The starting design was a 63-residue minibinder that laid two helices against a largely helical face of its target, an ArsR/SmtB family metalloregulator transcription factor from Pseudomonadota.

Target sequence: MNASDKLTELADMFHLMGDPTRLSILFACLDRARAVGELAVETGASASLVSHHLRLLRAARIVRAERRGRQIFYCAADAHIRDVLRDMVAHAGEPQVTVHDNSRPPAKPRRTRRKDVA

Starting binder: SPERVIARKKAEVLLSALLEFKGAIQELINKGGGAEKELKQAVMAIANRLEREVRALIEDLKQ

The binder's first helix ran along the target from S4, past F14 and H15, to P20, L23 and F27. Its second helix also touched target L7, F14 and F27, and reached across to target M88. All structures and binding effects here were predicted by computer, not measured in a lab.

## Variant 1: E3T

Binder E3, early in the first helix, had no consistent contact with the target. According to the structural model, E3T left binding essentially unaffected. Threonine found no partner either, so the starting design remained the current lead.

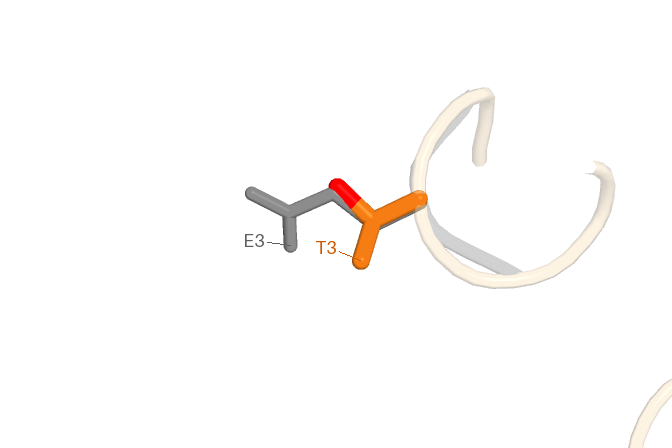
E3T, with no target residue near enough to draw; close-ups show old side chains in gray, new ones in orange and target residues in blue. Throughout, dashed lines are the polar contacts of just the one model drawn; the text follows the consensus of the predictions, so the two can differ.

## Variant 2: L57T

Binder L57, late in the second helix, rested against target L7. Basically, L57T pushed predicted binding downward. The variant had no reliably modelled position on the target, but a shorter, more polar side chain would plausibly cover that leucine less well.

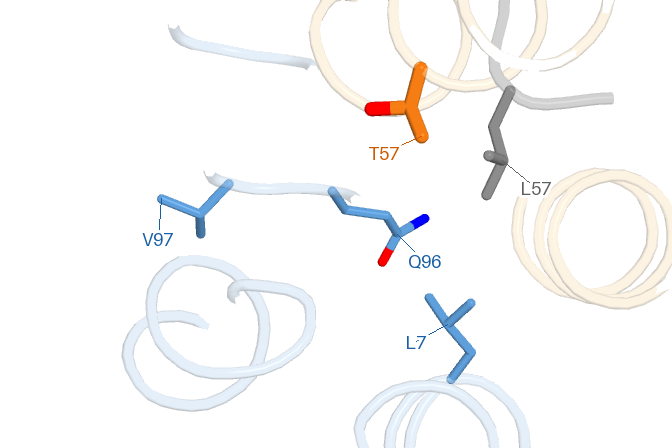
L57T with target L7, Q96 and V97.

## Variant 3: E3Q

This substitution removed the charge from binder E3, which lay outside the interface. The prediction for E3Q, in summary: a neutral change. Like threonine, glutamine made no lasting contact, suggesting that the charge here mattered little.

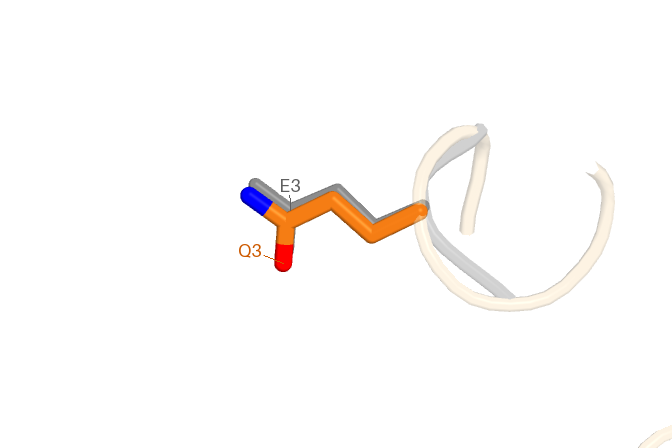
E3Q, with the old binder overlaid on the new pose.

## Variant 4: K10G

Binder K10, in the first helix, hydrogen-bonded to target S4 and lay against both S4 and L7. In the computational screen, K10G was predicted to weaken binding sharply. No dependable pose emerged. Glycine offers neither lysine's amino group nor its hydrocarbon stem, and it may also have loosened the helix.

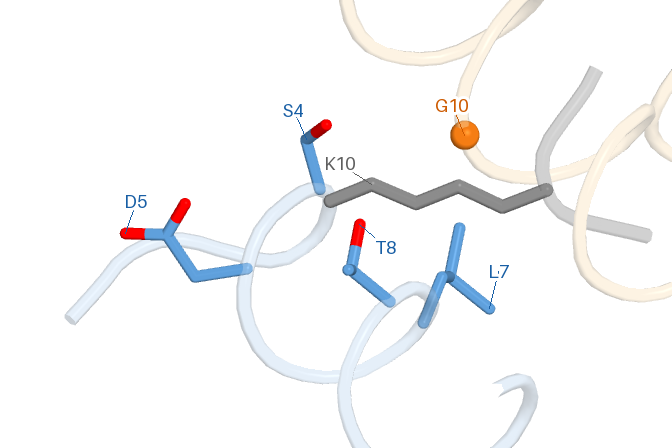
K10G with target S4, D5, L7 and T8.

## Variant 5: L39Y

Binder L39, in the second helix, touched target F27. In the L39Y mutant, predicted binding was enhanced, and this became the current lead. Tyrosine met the same target ring, and its longer reach may have let it cover that hydrophobic patch more fully.

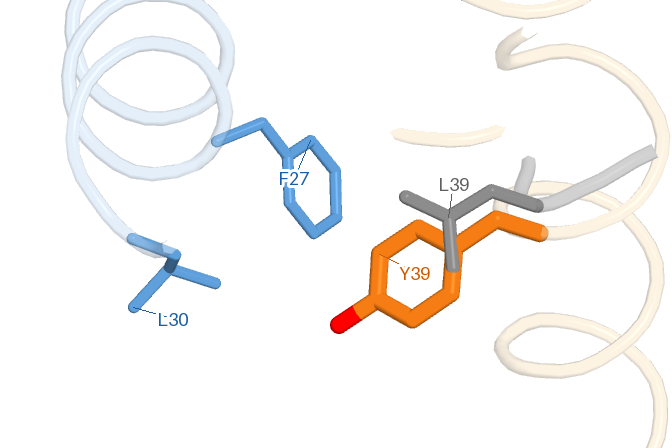
L39Y with target F27 and L30.

## Variant 6: E27Q

The next substitution was E27Q, at a first-helix glutamate that leaned on target P20. The computed outcome was no real change, so E27 stayed. Glutamine kept the proline contact, while binder V43 picked up target F27 and binder E53 picked up target A92. Neither these additions nor the removal of the charge brought an evident benefit.

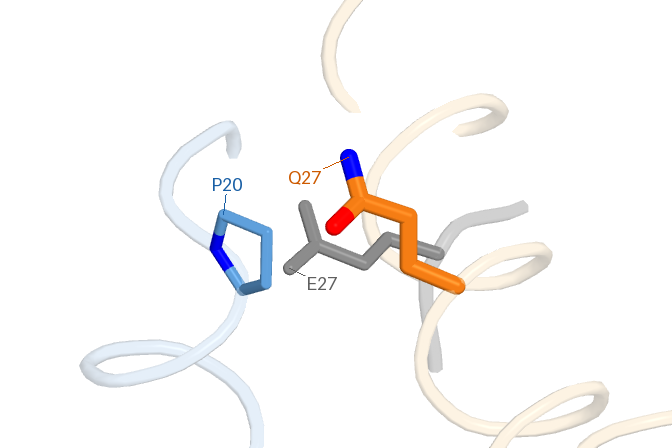
E27Q with target P20.

## Variant 7: E27I

E27I put a branched hydrocarbon in place of the same glutamate beside target P20. According to the model, it increased binding, and it joined L39Y in the current lead. Isoleucine still touched target P20. Since glutamine had made no difference, the gain probably came from matching proline's nonpolar ring with a nonpolar surface, more than from losing the charge.

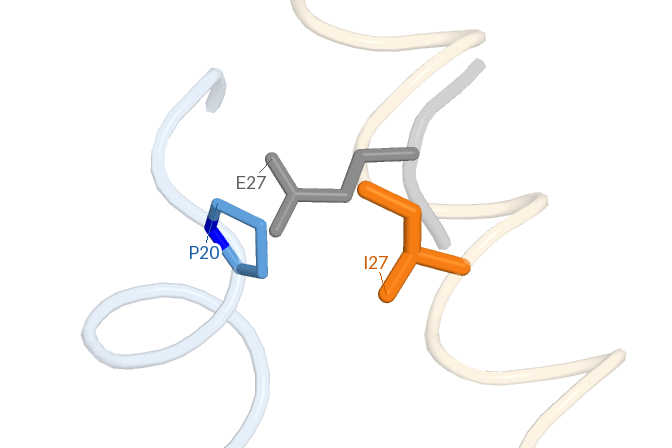
E27I with target P20.

## Variant 8: E20Y

Binder E20, in the first helix, formed a hydrogen bond with target H15. Put simply, E20Y drove predicted binding steeply downward. The complex could not be modelled with confidence. A bulky phenol probably could not reproduce the way the carboxylate met the histidine.

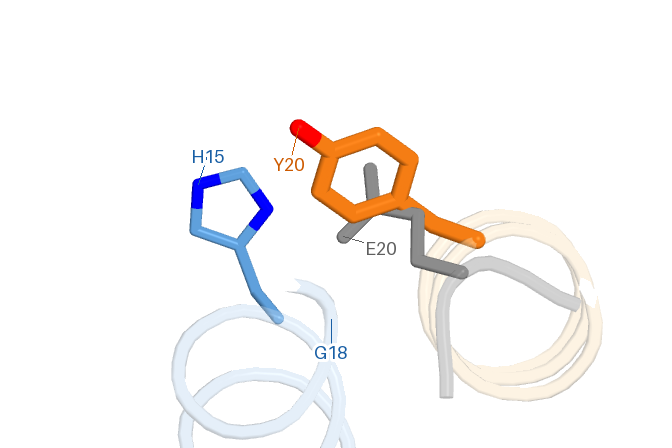
E20Y with target H15 and G18.

## Variant 9: L14Y

Binder L14, in the first helix, nestled among target L10, A11 and F14. In short, L14Y was a large predicted setback. There was no trustworthy pose to inspect, but a hydrophobic recess that suited leucine may have had no room for a ring and a hydroxyl.

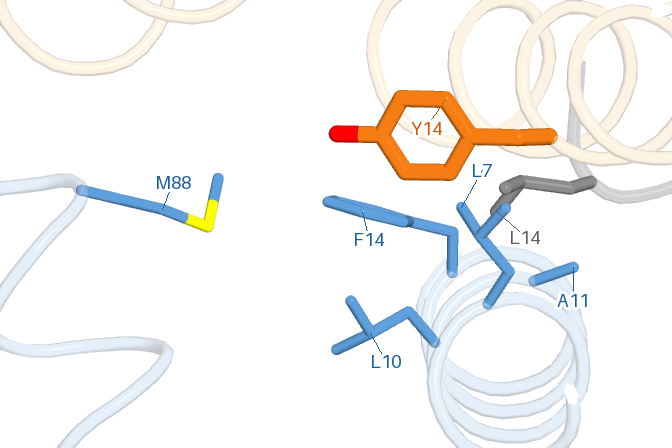
L14Y with target L7, L10, A11, F14 and M88.

## Variant 10: Y39M

In the current lead, binder Y39 touched target F27 and L30. The screen predicted that Y39M would leave binding about unchanged, and tyrosine was kept. Methionine contacted only target F27, and binder K40 lost its own contact with that ring. Aromaticity thus seemed unnecessary here, and the useful feature may have been that both residues reach farther than leucine.

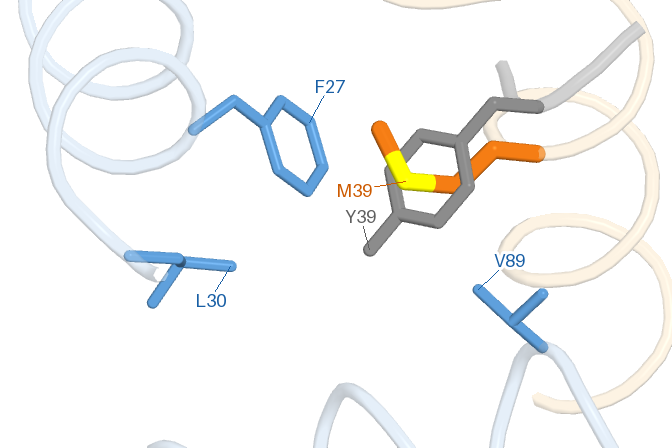
Y39M with target F27, L30 and V89.

## Variant 11: R49H

Binder R49, in the second helix, only grazed target G93. In the R49H mutant, modelled binding was diminished. Histidine made no persistent contact, and the binder shifted on the target. Arginine's length or charge may have helped, though so faint a contact did not explain the loss well.

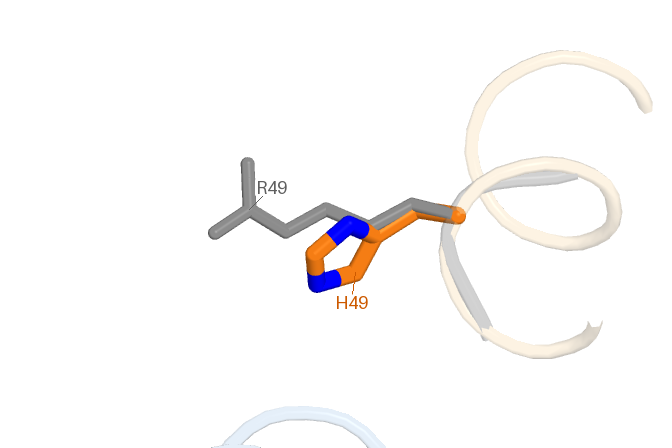
R49H, with the old binder superimposed on the new pose.

## Variant 12: L18N

The binder next received L18N, at a first-helix leucine that sat against target F14. The predicted outcome was a severe decline in binding. The binder's placement became uncertain, probably because a small polar amide is a poor partner for a phenyl ring and is costly to bury.

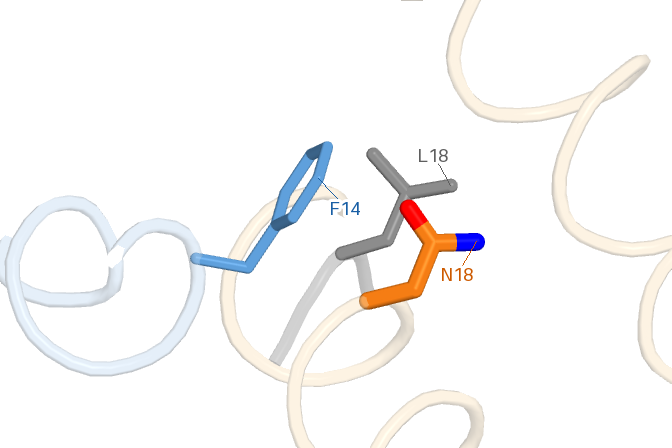
L18N with target F14.

## Variant 13: L50K

Binder L50 met target F14 from the second helix. According to the structural model, L50K greatly decreased binding. No convincing bound arrangement was found. Lysine would presumably have brought an unpaired charge into the hydrophobic cluster around that ring.

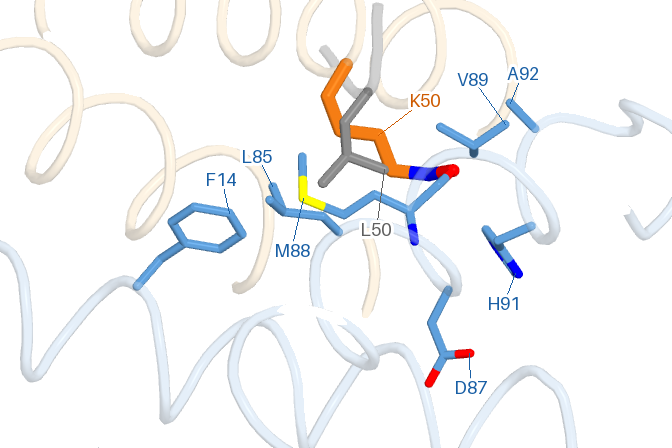
L50K with target residues including F14, L85, M88 and V89.

## Variant 14: A11L

Binder A11, in the first helix, just brushed target L7. Basically, A11L sent computed binding far downward. Leucine did settle against target L7, but binder L57 lost its contact with that residue, and binder K10 lost a salt bridge to target D5. The added bulk apparently gained its contact by displacing more useful ones.

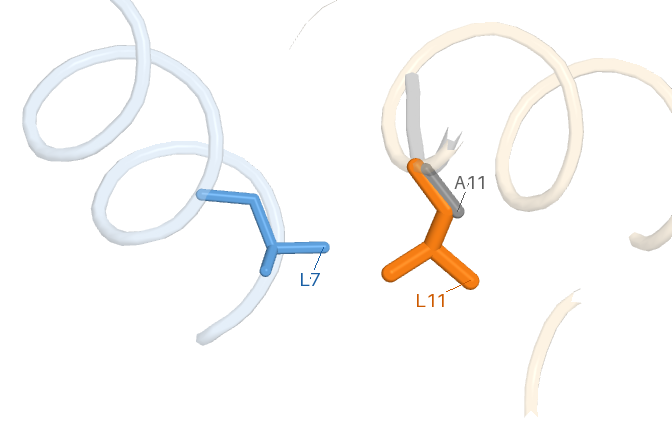
A11L with target L7, the old binder overlaid on the new pose.

## Variant 15: G32A

Binder G32 sat in the loop between the helices, without a regular target partner. The predicted result for G32A: an improvement, which was carried into the current lead. Alanine did not engage the target either, but the pose shifted and binder I46 regained the contact with target M88 seen in the starting design. A less flexible loop may have repositioned the helices, although the contacts alone did not establish that.

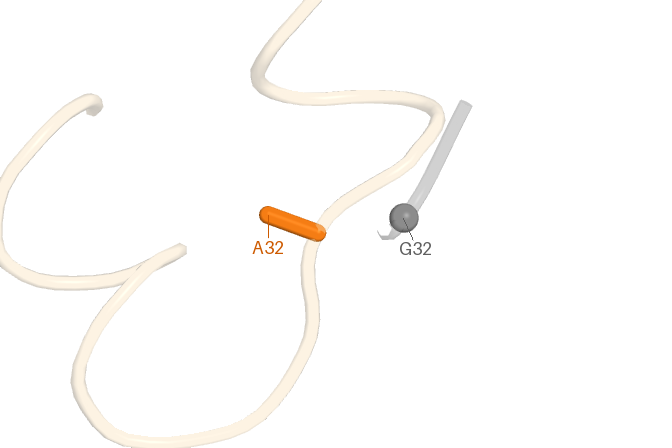
G32A, with the old binder laid over the new pose.

## Variant 16: I46G

Binder I46, in the second helix, now pressed against target M88. In the screen, I46G was predicted to strengthen binding, and it too entered the current lead. Glycine only skimmed target M88 and A92, while binder A42 gained a contact with target V89. Glycine usually costs helix stability, but removing the bulky side chain may have let this helix sit closer to the target.

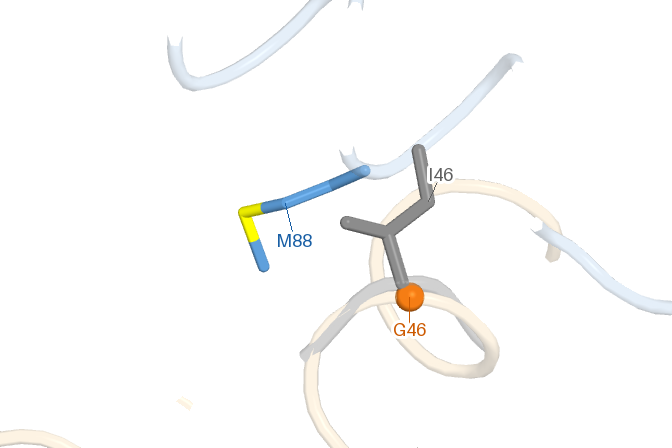
I46G with target M88.

## Variant 17: Q63D

Binder Q63, at the C-terminus, had no stable contact with the target. In the Q63D mutant, predicted binding was preserved, and the substitution was not kept. Aspartate likewise held on to nothing, consistent with a chain end that contributed little.

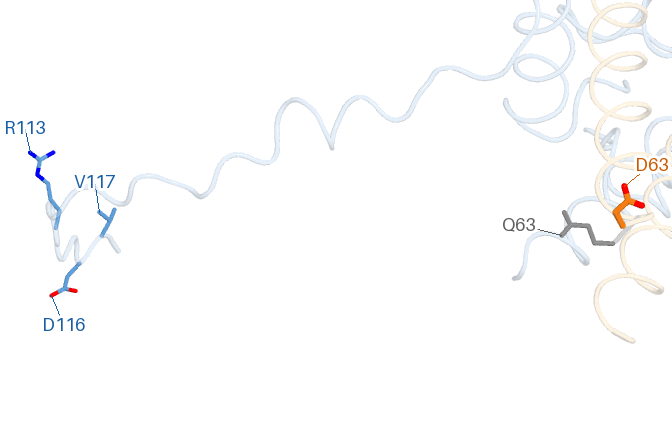
Q63D with target R113, D116 and V117.

## The best design and what the target wants

The top-ranked design was E27I/G32A/L39Y/I46G. It was predicted to bind far better than the start, with a confidently modelled interface.

Final binder: SPERVIARKKAEVLLSALLEFKGAIQILINKAGGAEKEYKQAVMAGANRLEREVRALIEDLKQ

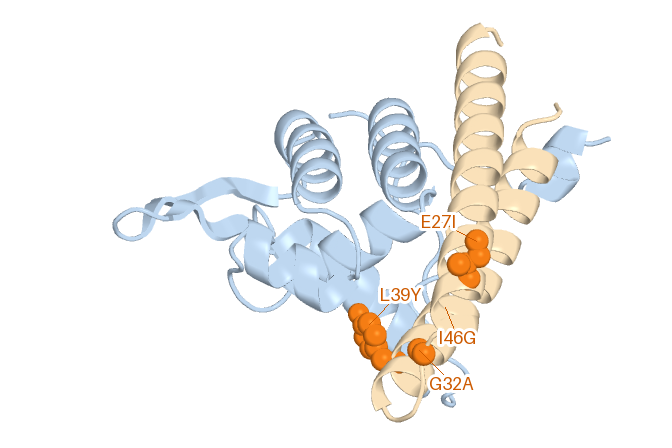
The final complex, with the target in pale blue, the binder in pale orange and side chains that differ from the start as orange spheres.

The predictions favored a closely fitted hydrophobic core around target F14, with leucines at binder positions 14, 18 and 50. Binder A17 and F21 shared that core, and A24, I25 and L28 extended it toward target P20, L23 and F27, though none of these was varied. Polar anchors also appeared important: binder K10 for target S4 and D5, and binder E20 for target H15.

Around the core, the models preferred binder L57 against target L7, a nonpolar isoleucine at binder position 27 against target P20, and a long, largely hydrophobic tyrosine or methionine at binder position 39 against target F27. They also favored alanine at loop position 32, glycine over isoleucine at 46 and arginine over histidine at 49. In the final model, binder A42 and A45 lay against target V89 and A92, respectively, and binder R49 hydrogen-bonded to the backbone of target H91.

Binder positions 3 and 63 tolerated the substitutions tried. The predictions argued against extra bulk at binder positions 11 and 14, polar or charged side chains at 18, 50 and 57, and giving up the hydrogen-bonding lysine and glutamate at 10 and 20.